# A nanobody against a HicB antitoxin: reading the interface

A phenylalanine projecting from a helix marked this site on the type II toxin-antitoxin system HicB family antitoxin from Pseudomonadota. Beside it lay a loop offering backbone hydrogen bonds and a hydrophobic strand face. All structures and binding effects here were computed, and none was measured.

Target: MFDYPVTLTPDDGSVLVTFADVPEAITFGINEEDALSKAVDALETGLSFYVDAGKPLPLASQAATGQKTVRPSALELPRLNAYQALTEQGVK

Starting nanobody: EVQLLESGGGLVQPGGSLRLSCAASGRTFSRKLMGWFRQAPGKGREFVATIILSIGETYYGDSVKGRFTISRDNSKNTAYLQMNSLRAEDTAVYYCAADEDITSARMRESRVDYWGQGTQVTVSS

Co-folded model of the target and the binder:
């Protein structure tokens, strides 16, 4: 449920990281491996704005064939699951 | 060290337009966030807009989306905020802000590395 599709775009010798479902989440890596490593922190930072505002978390889209996904760290994932359950309860 | 110099504030009638500038001096700014916060009298600072200088990606606060446009001129290390359809509630001191370490398109106030001096925008008839 928290596997967000990520887009990696070459940018002048670096790799730009973006998330279509979480516009706030943006970072750069020196290569693809570094970009994916930094993408976790960028995703958590982007989602934190929704939690801070009391807003529902963006839903993760289905990744296209061959598209990579990124999920929050094992530390943050339980907190996000609990938050989502509460906001889903209130949304209904 | 980076210094941010704002200009372009002033008095304008409701429905009018202003363009703010923020010129950065010092180190190269190619992969940094630049943006604007504003502070109305008696209120905290509110996020307005950001741009990632290297790629031109932008993000806007809900209260200004559709009316304000942030842009850049990397040859001058300058960001611009075009403010259209101004309203009385846009009256505030506008602060340019910069963040060197990008982990978000939206700038957190606590993550701002450099602040400008502020420029007053007043929307009044």
């Amino acid at each position: 449920m928290f596997d967000y599709p990520v887009t990696l775009t070459p940018d002048d010798g670096s790799v730009l990281v973006t998330f279509a479902d979480v516009p706030e989440a943006i970072t750069f890596g020196i290569n693809e491996e570094d970009a994916l490593s930094k993408a976790v922190d960028a995703l958590e930072t982007g989602l934190s704005f929704y939690v801070d505002a009391g807003k529902p978390l963006p839903l993760a889209s289905q990744a296209a064939t061959g598209q990579k996904t990124v999920r929050p760290s094992a530390l943050e994932l339980p907190r996000l699951n609990a938050y989502q359950a509460l906001t889903e309860q209130g949304v209904k | 060290e980076v210094q941010l110099l704002e200009s372009g504030g002033g008095l304008v009638q409701p429905g009018g337009s202003l363009r703010l500038s923020c010129a950065a001096s010092g180190r190269t700014f190619s992969r940094k966030l630049m943006g604007w916060f504003r502070q109305a009298p008696g209120k905290g600072r509110e996020f307005v807009a950001t741009i990632i200088l290297s790629i031109g990606e932008t993000y806007y606060g809900d209260s200004v989306k559709g009316r304000f446009t942030i842009s850049r001129d990397n040859s001058k290390n300058t960001a611009y905020l075009q403010m259209n359809s101004l309203r009385a509630e846009d009256t505030a001191v506008y602060y340019c802000a910069a963040d060197e370490d990008i982990t978000s398109a939206r700038m957190r106030e606590s993550r701002v590395d450099y602040w400008g001096q502020g420029t007053q925008v007043t929307v009044s008839s």

Numbering is sequential along each chain, without an antibody scheme. Every edit was to the nanobody, and each step was built on and compared with the best design so far.

## From the strand face to the helix

Step 1 was p.Ile55Leu, in CDR2, where isoleucine rested on target strand residues Leu16 and Phe28. Little change in binding was expected, and isoleucine stayed. Leucine reached the same partners, as might be anticipated of an equally hydrophobic isomer.

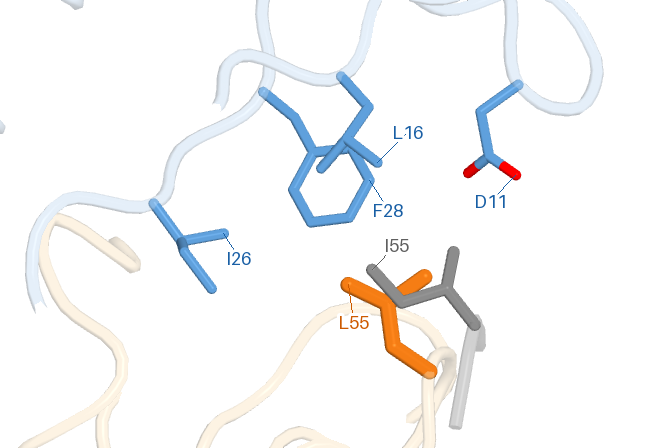
The p.Ile55Leu edit near target Asp11, Leu16, Ile26 and Phe28, with the old side chain gray, the new one orange and target residues blue. Each close-up shows one of several predicted models, with close polar atoms joined by dashes; the description keeps to bonds found in a majority of the models.

Step 2 combined p.Arg31Glu + p.Ser54Gly + p.Ser104His. Arg31 in CDR1 hydrogen-bonded to target Ser14 and the Asp11 backbone, while Ser54 grazed Asp11 and Phe28. Ser104 in CDR3 bonded to the target backbone at Glu24 and Ile26 and touched Phe49, the helical phenylalanine. The set was expected to hurt and was dropped. No reliable pose emerged. Glutamate near Asp11 could have been repelled, or histidine too bulky.

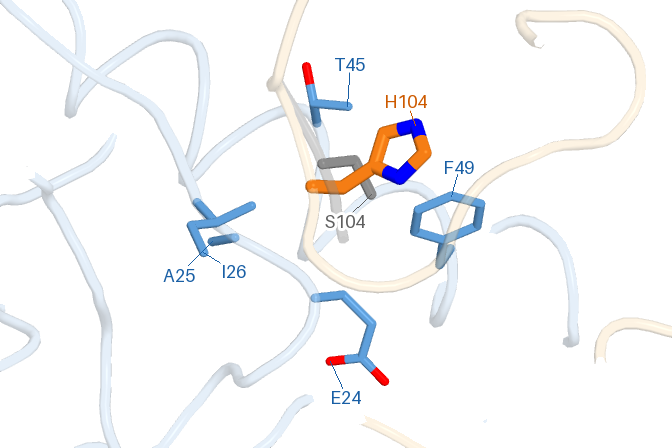
The p.Ser104His edit beside target Glu24, Ile26, Thr45 and Phe49.

Step 3, p.Arg106Val, replaced a CDR3 arginine lying against target Phe49. Predicted binding hardly moved, so arginine remained. The complex could not be modelled confidently, which left this tie doubtful and unexplained.

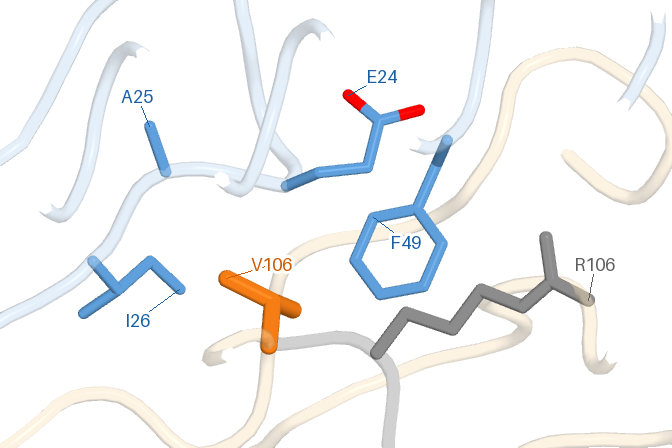
The p.Arg106Val edit with target Glu24, Ile26 and Phe49.

Step 4 made p.Thr103Ile, where threonine only brushed target Glu24, Ile26, Asp41, Ala42 and Thr45. This was expected to help, and it was carried forward. Isoleucine settled against Asp41 and Ala42 on the helix, its longer nonpolar side chain probably filling space that threonine had left.

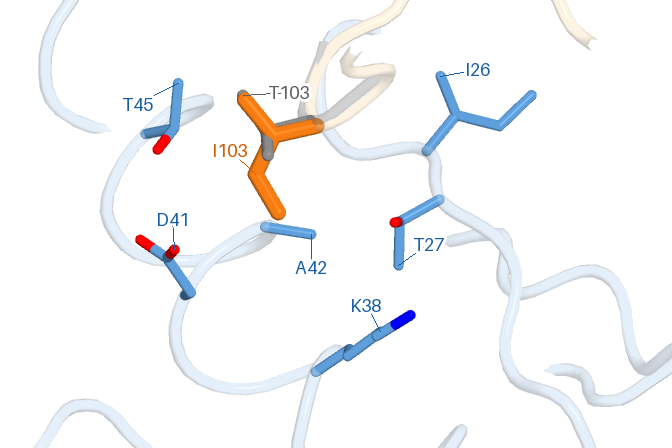
The p.Thr103Ile edit near target Asp41, Ala42 and Thr45.

## The edges of the site and the target loop

Step 5 joined p.Arg31Lys + p.Arg106Val + p.Arg108Phe. Arg31 touched target Ser14 and Phe28, both CDR3 arginines leaned on Phe49, and Arg108 hydrogen-bonded to Ser48. Expected to hurt, the combination was discarded. Val106 met target Glu24 and Phe49, and Phe108 met Thr45 and Phe49, but Lys31 found no stable partner and the nanobody's Ile55 left Phe28. The added packing may not have repaid the lost hydrogen bonds.

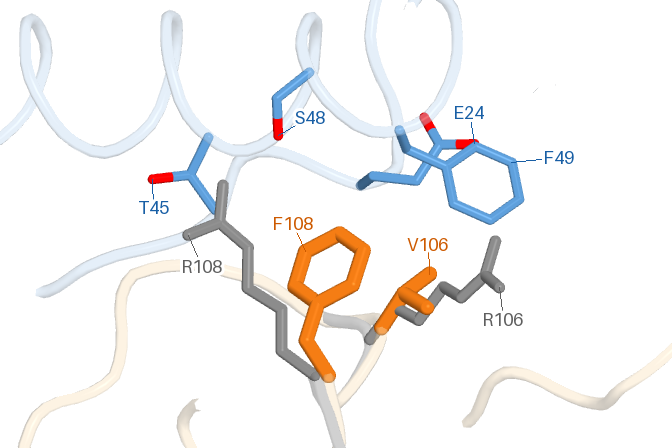
The p.Arg108Phe and p.Arg106Val edits with target Glu24, Thr45, Ser48 and Phe49.

Step 6 was p.Arg31Met + p.Ala105His + p.Arg108Met. The arginines held the contacts just described, while Ala105 in CDR3 nestled against target Glu24 and Ile26, bonding backbone to backbone with Glu24. These edits were expected to hurt badly and were not kept. With no trustworthy pose the cause stayed open, though methionine could not have replaced either arginine's hydrogen bonding.

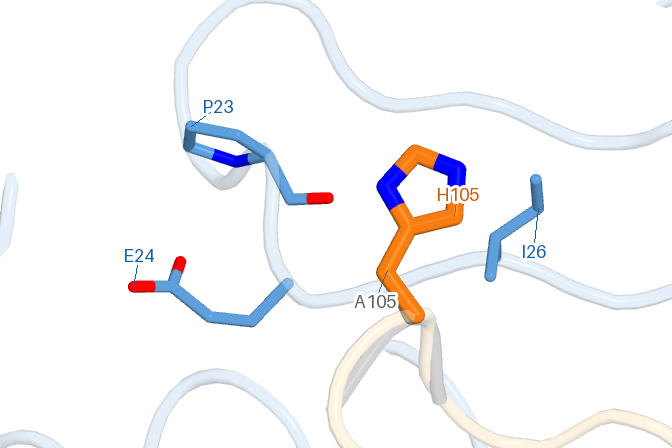
The p.Ala105His edit beside target Pro23, Glu24 and Ile26.

Step 7 tried p.Ile52Leu + p.Ile102Val + p.Arg108Ala. Ile52 in CDR2 covered target Ile26 and Phe28, Ile102 in CDR3 touched Phe28 and made a backbone hydrogen bond to Thr27, and Arg108 contacted Ser48 and Phe49. The model expected this to hurt, and it was set aside. The pose was uncertain, but shortening two side chains and reshaping a third plausibly loosened the fit.

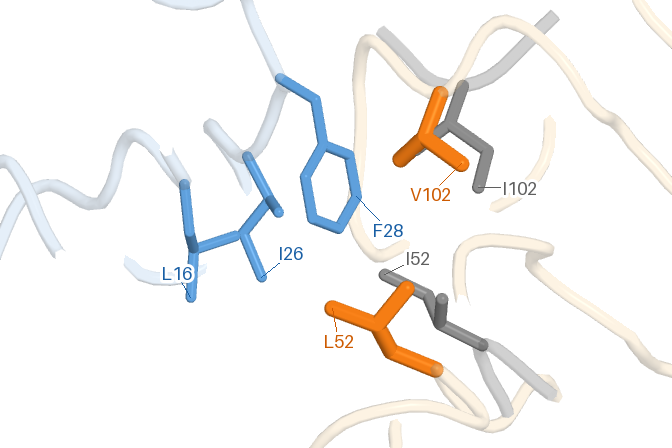
The p.Ile102Val and p.Ile52Leu edits near target Leu16, Ile26 and Phe28.

Step 8, p.Ala105Leu, enlarged the alanine that sat on target Glu24 and Ile26. It was expected to help and joined the best design so far. Leucine kept both partners and the backbone bond, perhaps burying more surface. Elsewhere, the nanobody's Arg31 regained its bond to the Asp11 backbone, while Ile102 slipped off Phe28.

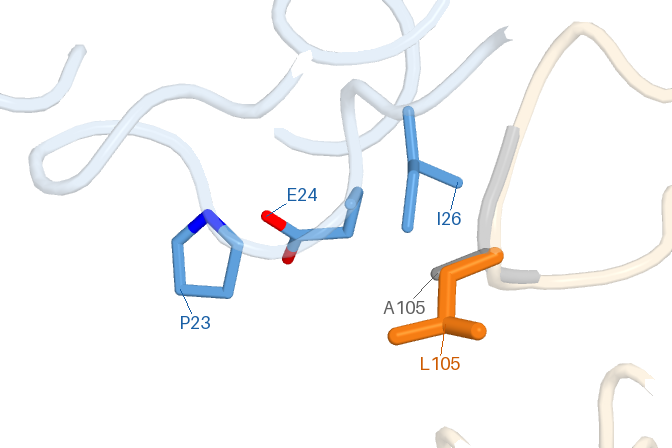
The p.Ala105Leu edit against target Pro23, Glu24 and Ile26.

## Side-chain shape around the two phenylalanines

Step 9 put p.Arg106Asn at the position facing target Phe49. It was expected to hurt severely, so arginine stayed. Asparagine still touched Phe49 and also reached Glu24, so the contacts did not explain the drop. A short polar amide may have been a poor cover for the aromatic ring.

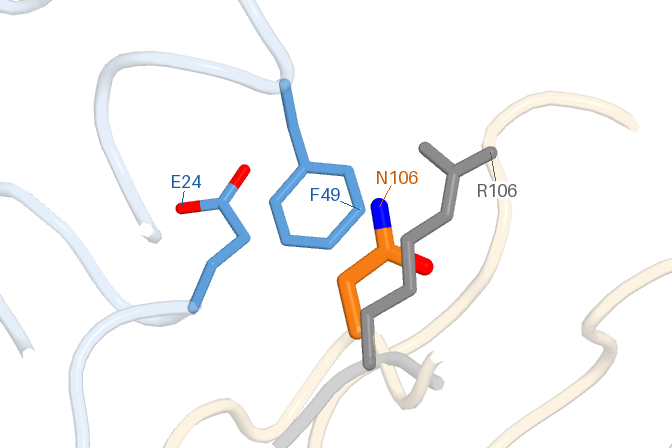
The p.Arg106Asn edit with target Glu24 and Phe49.

Step 10, p.Ile55Phe, returned to the isoleucine over target Leu16 and Phe28. A large loss of binding was predicted, and the edit was dropped. No dependable pose was found. Since leucine had been tolerated, the rigid ring was probably too large.

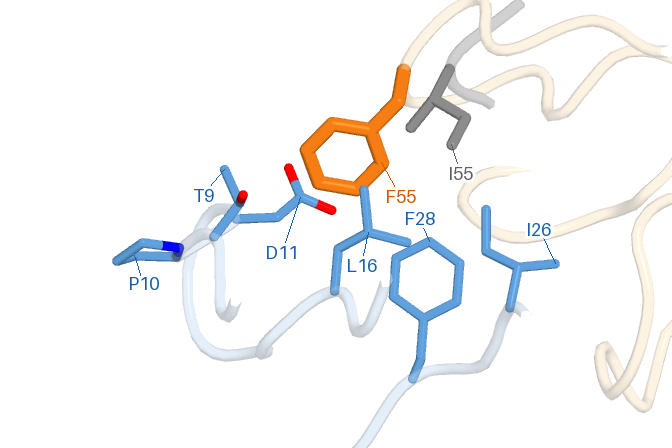
The p.Ile55Phe edit near target Asp11, Leu16, Ile26 and Phe28.

Step 11 applied p.Ile103Val to the side chain resting on target Asp41 and Ala42. Removing one carbon was expected to hurt, and isoleucine was retained. Valine touched Thr45 instead. Being about the size of the original threonine, it suggested that reach mattered here and hydrophobicity alone was not enough.

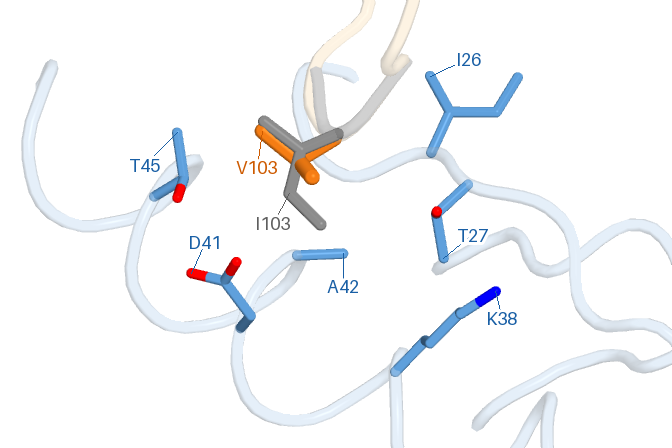
The p.Ile103Val edit beside target Asp41, Ala42 and Thr45.

Step 12 combined p.Ile52Leu + p.Ile102Val + p.Arg106Ile. Ile52 lay on target Ile26 and Phe28, Ile102 bonded through its backbone to Thr27, and Arg106 touched Phe49. Together they were expected to hurt, and none was kept. Those contacts survived, and Ile106 added target Glu24. However, the nanobody's Arg31 lost its hydrogen bond and salt bridge to Asp11, and Ile55 left Phe28, suggesting a shift along the strand face.

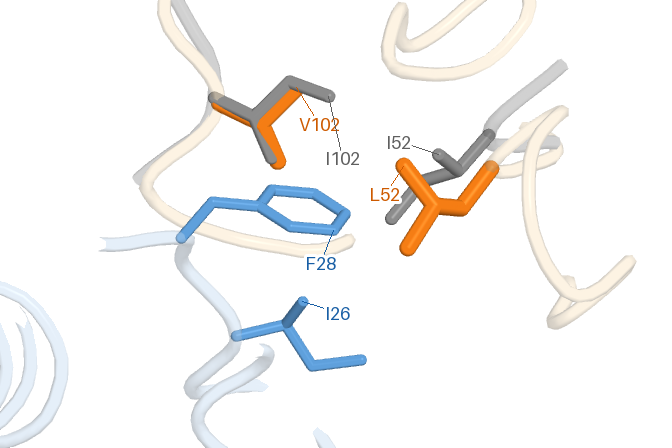
The p.Ile102Val and p.Ile52Leu edits with target Ile26 and Phe28.

Step 13 was p.Leu105Val, where leucine lay against target Glu24 and Ile26. No real difference in binding was expected, and leucine stayed. Valine preserved the packing and the backbone bond to Glu24, so either branched aliphatic side chain seemed adequate.

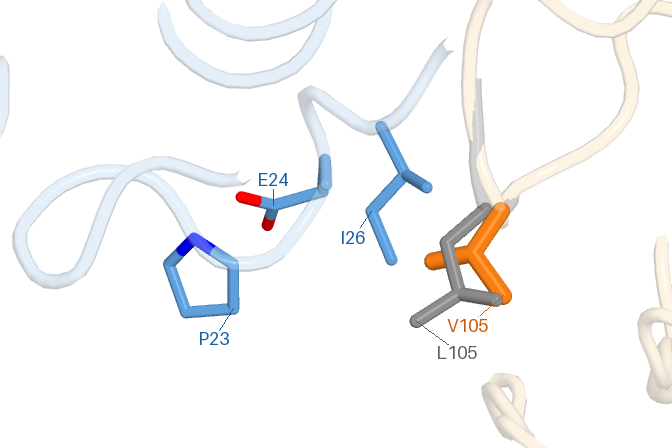
The p.Leu105Val edit near target Pro23, Glu24 and Ile26.

## Between the target loop and the helix

Step 14 brought together p.Arg31Lys + p.Tyr59His + p.Arg106Tyr. Arg31 engaged target Asp11, Ser14 and Phe28, Tyr59 in CDR2 touched and hydrogen-bonded to Glu24, and Arg106 lay on Phe49. The trio was expected to help, and all three were carried forward.

Lys31 kept the Asp11 salt bridge and Phe28 contact, while His59 packed against target Glu24 and Phe49. Tyr106 spread over target Thr45, Ser48 and Phe49, hydrogen-bonded to Asp52 and made a backbone bond with Glu24. The nanobody's Ser104 rearranged its bond to the Ile26 backbone and gained one to Ala42, and Ile102 recovered Phe28, although Ile55 lost Leu16 and Ile103 lost Ala42. A ring with a polar tip plausibly suited the helix, but no edit could be credited alone.

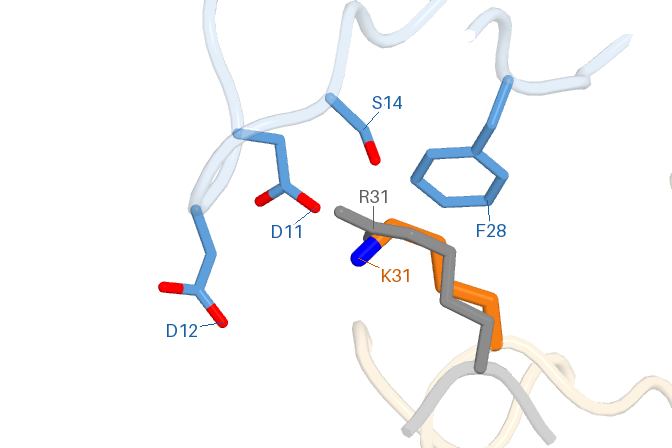
The p.Arg31Lys edit with target Asp11, Asp12, Ser14 and Phe28.

Step 15, p.Ser104Thr, added a methyl group to a serine that bonded to the target backbone at Glu24, Ile26 and Ala42 and pressed on Ala42 and Thr45. This was expected to hurt greatly, so serine remained. The model could not place the variant with confidence. The gap between loop and helix probably had no room for a branch.

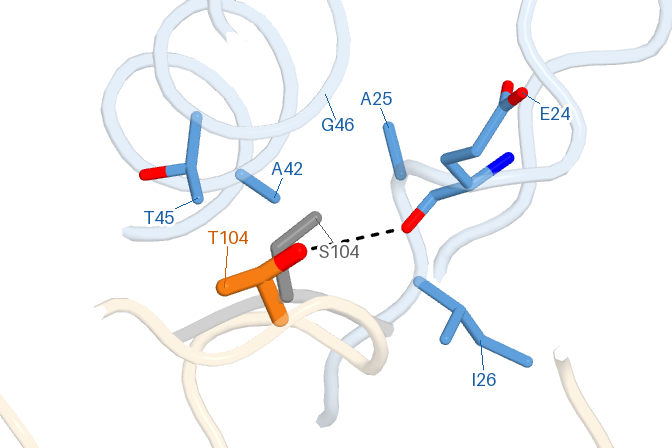
The p.Ser104Thr edit among target Glu24, Ile26, Ala42 and Thr45.

Step 16 was p.Ile55Pro + p.His59Leu + p.Tyr106Arg. Ile55 touched target Phe28, His59 touched Glu24 and Phe49, and Tyr106 linked Glu24 to the helix from Thr45 to Asp52. The set was expected to hurt heavily and was discarded. Pro55 contacted Leu16 instead, Leu59 merely skimmed Glu24, and Arg106 kept only packing on Glu24 and Phe49. The nanobody's Arg108 picked up Phe49 and a bond to Ser48, but Ser104 lost Ala42. Losing both rings may have loosened the helix side, though proline could also have distorted CDR2.

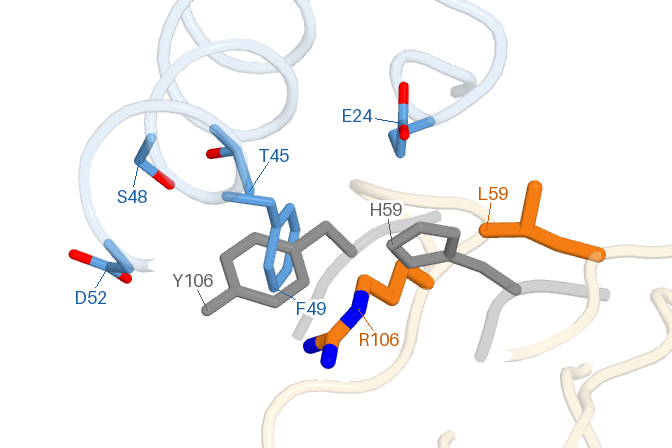
The p.Tyr106Arg and p.His59Leu edits near target Glu24, Thr45, Ser48, Phe49 and Asp52.

## What this target wants

The overall best design came from step 14 and carried p.Arg31Lys + p.Tyr59His + p.Thr103Ile + p.Ala105Leu + p.Arg106Tyr. It was predicted to bind far better than the start, with a confidently modelled interface.

Final nanobody: EVQLLESGGGLVQPGGSLRLSCAASGRTFSKKLMGWFRQAPGKGREFVATIILSIGETHYGDSVKGRFTISRDNSKNTAYLQMNSLRAEDTAVYYCAADEDIISLYMRESRVDYWGQGTQVTVSS

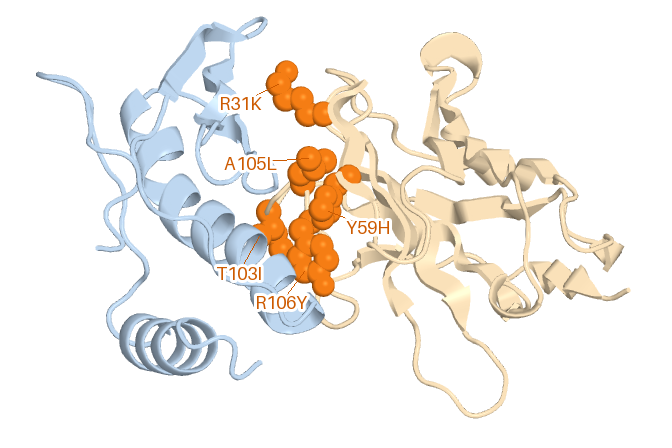
The whole final complex, with the target pale blue, the nanobody pale orange and side chains differing from the start as orange spheres.

The predictions favored a CDR3 running along the target's Glu24 to Thr27 backbone, with isoleucine at 103 reaching the helix, a small serine at 104, and leucine or valine at 105. Tyr106 and His59 around target Phe49 were favored as a package with Lys31. Target Phe28 suited aliphatic partners: isoleucines at nanobody positions 52 and 102, and isoleucine or leucine at 55.

Complementary charges ringed this core. The nanobody's Lys31, Arg108 and Arg111 paired with target Asp11, Asp52 and Asp41, respectively, and its framework Asp62 paired with target Lys55, though none of these pairs was tested alone.

The predictions most clearly disfavored threonine at 104, phenylalanine at 55 and asparagine at 106, followed by valine at 103. Every combination that removed the positive charge at 31 or 108 was also expected to hurt, although other edits always came with it.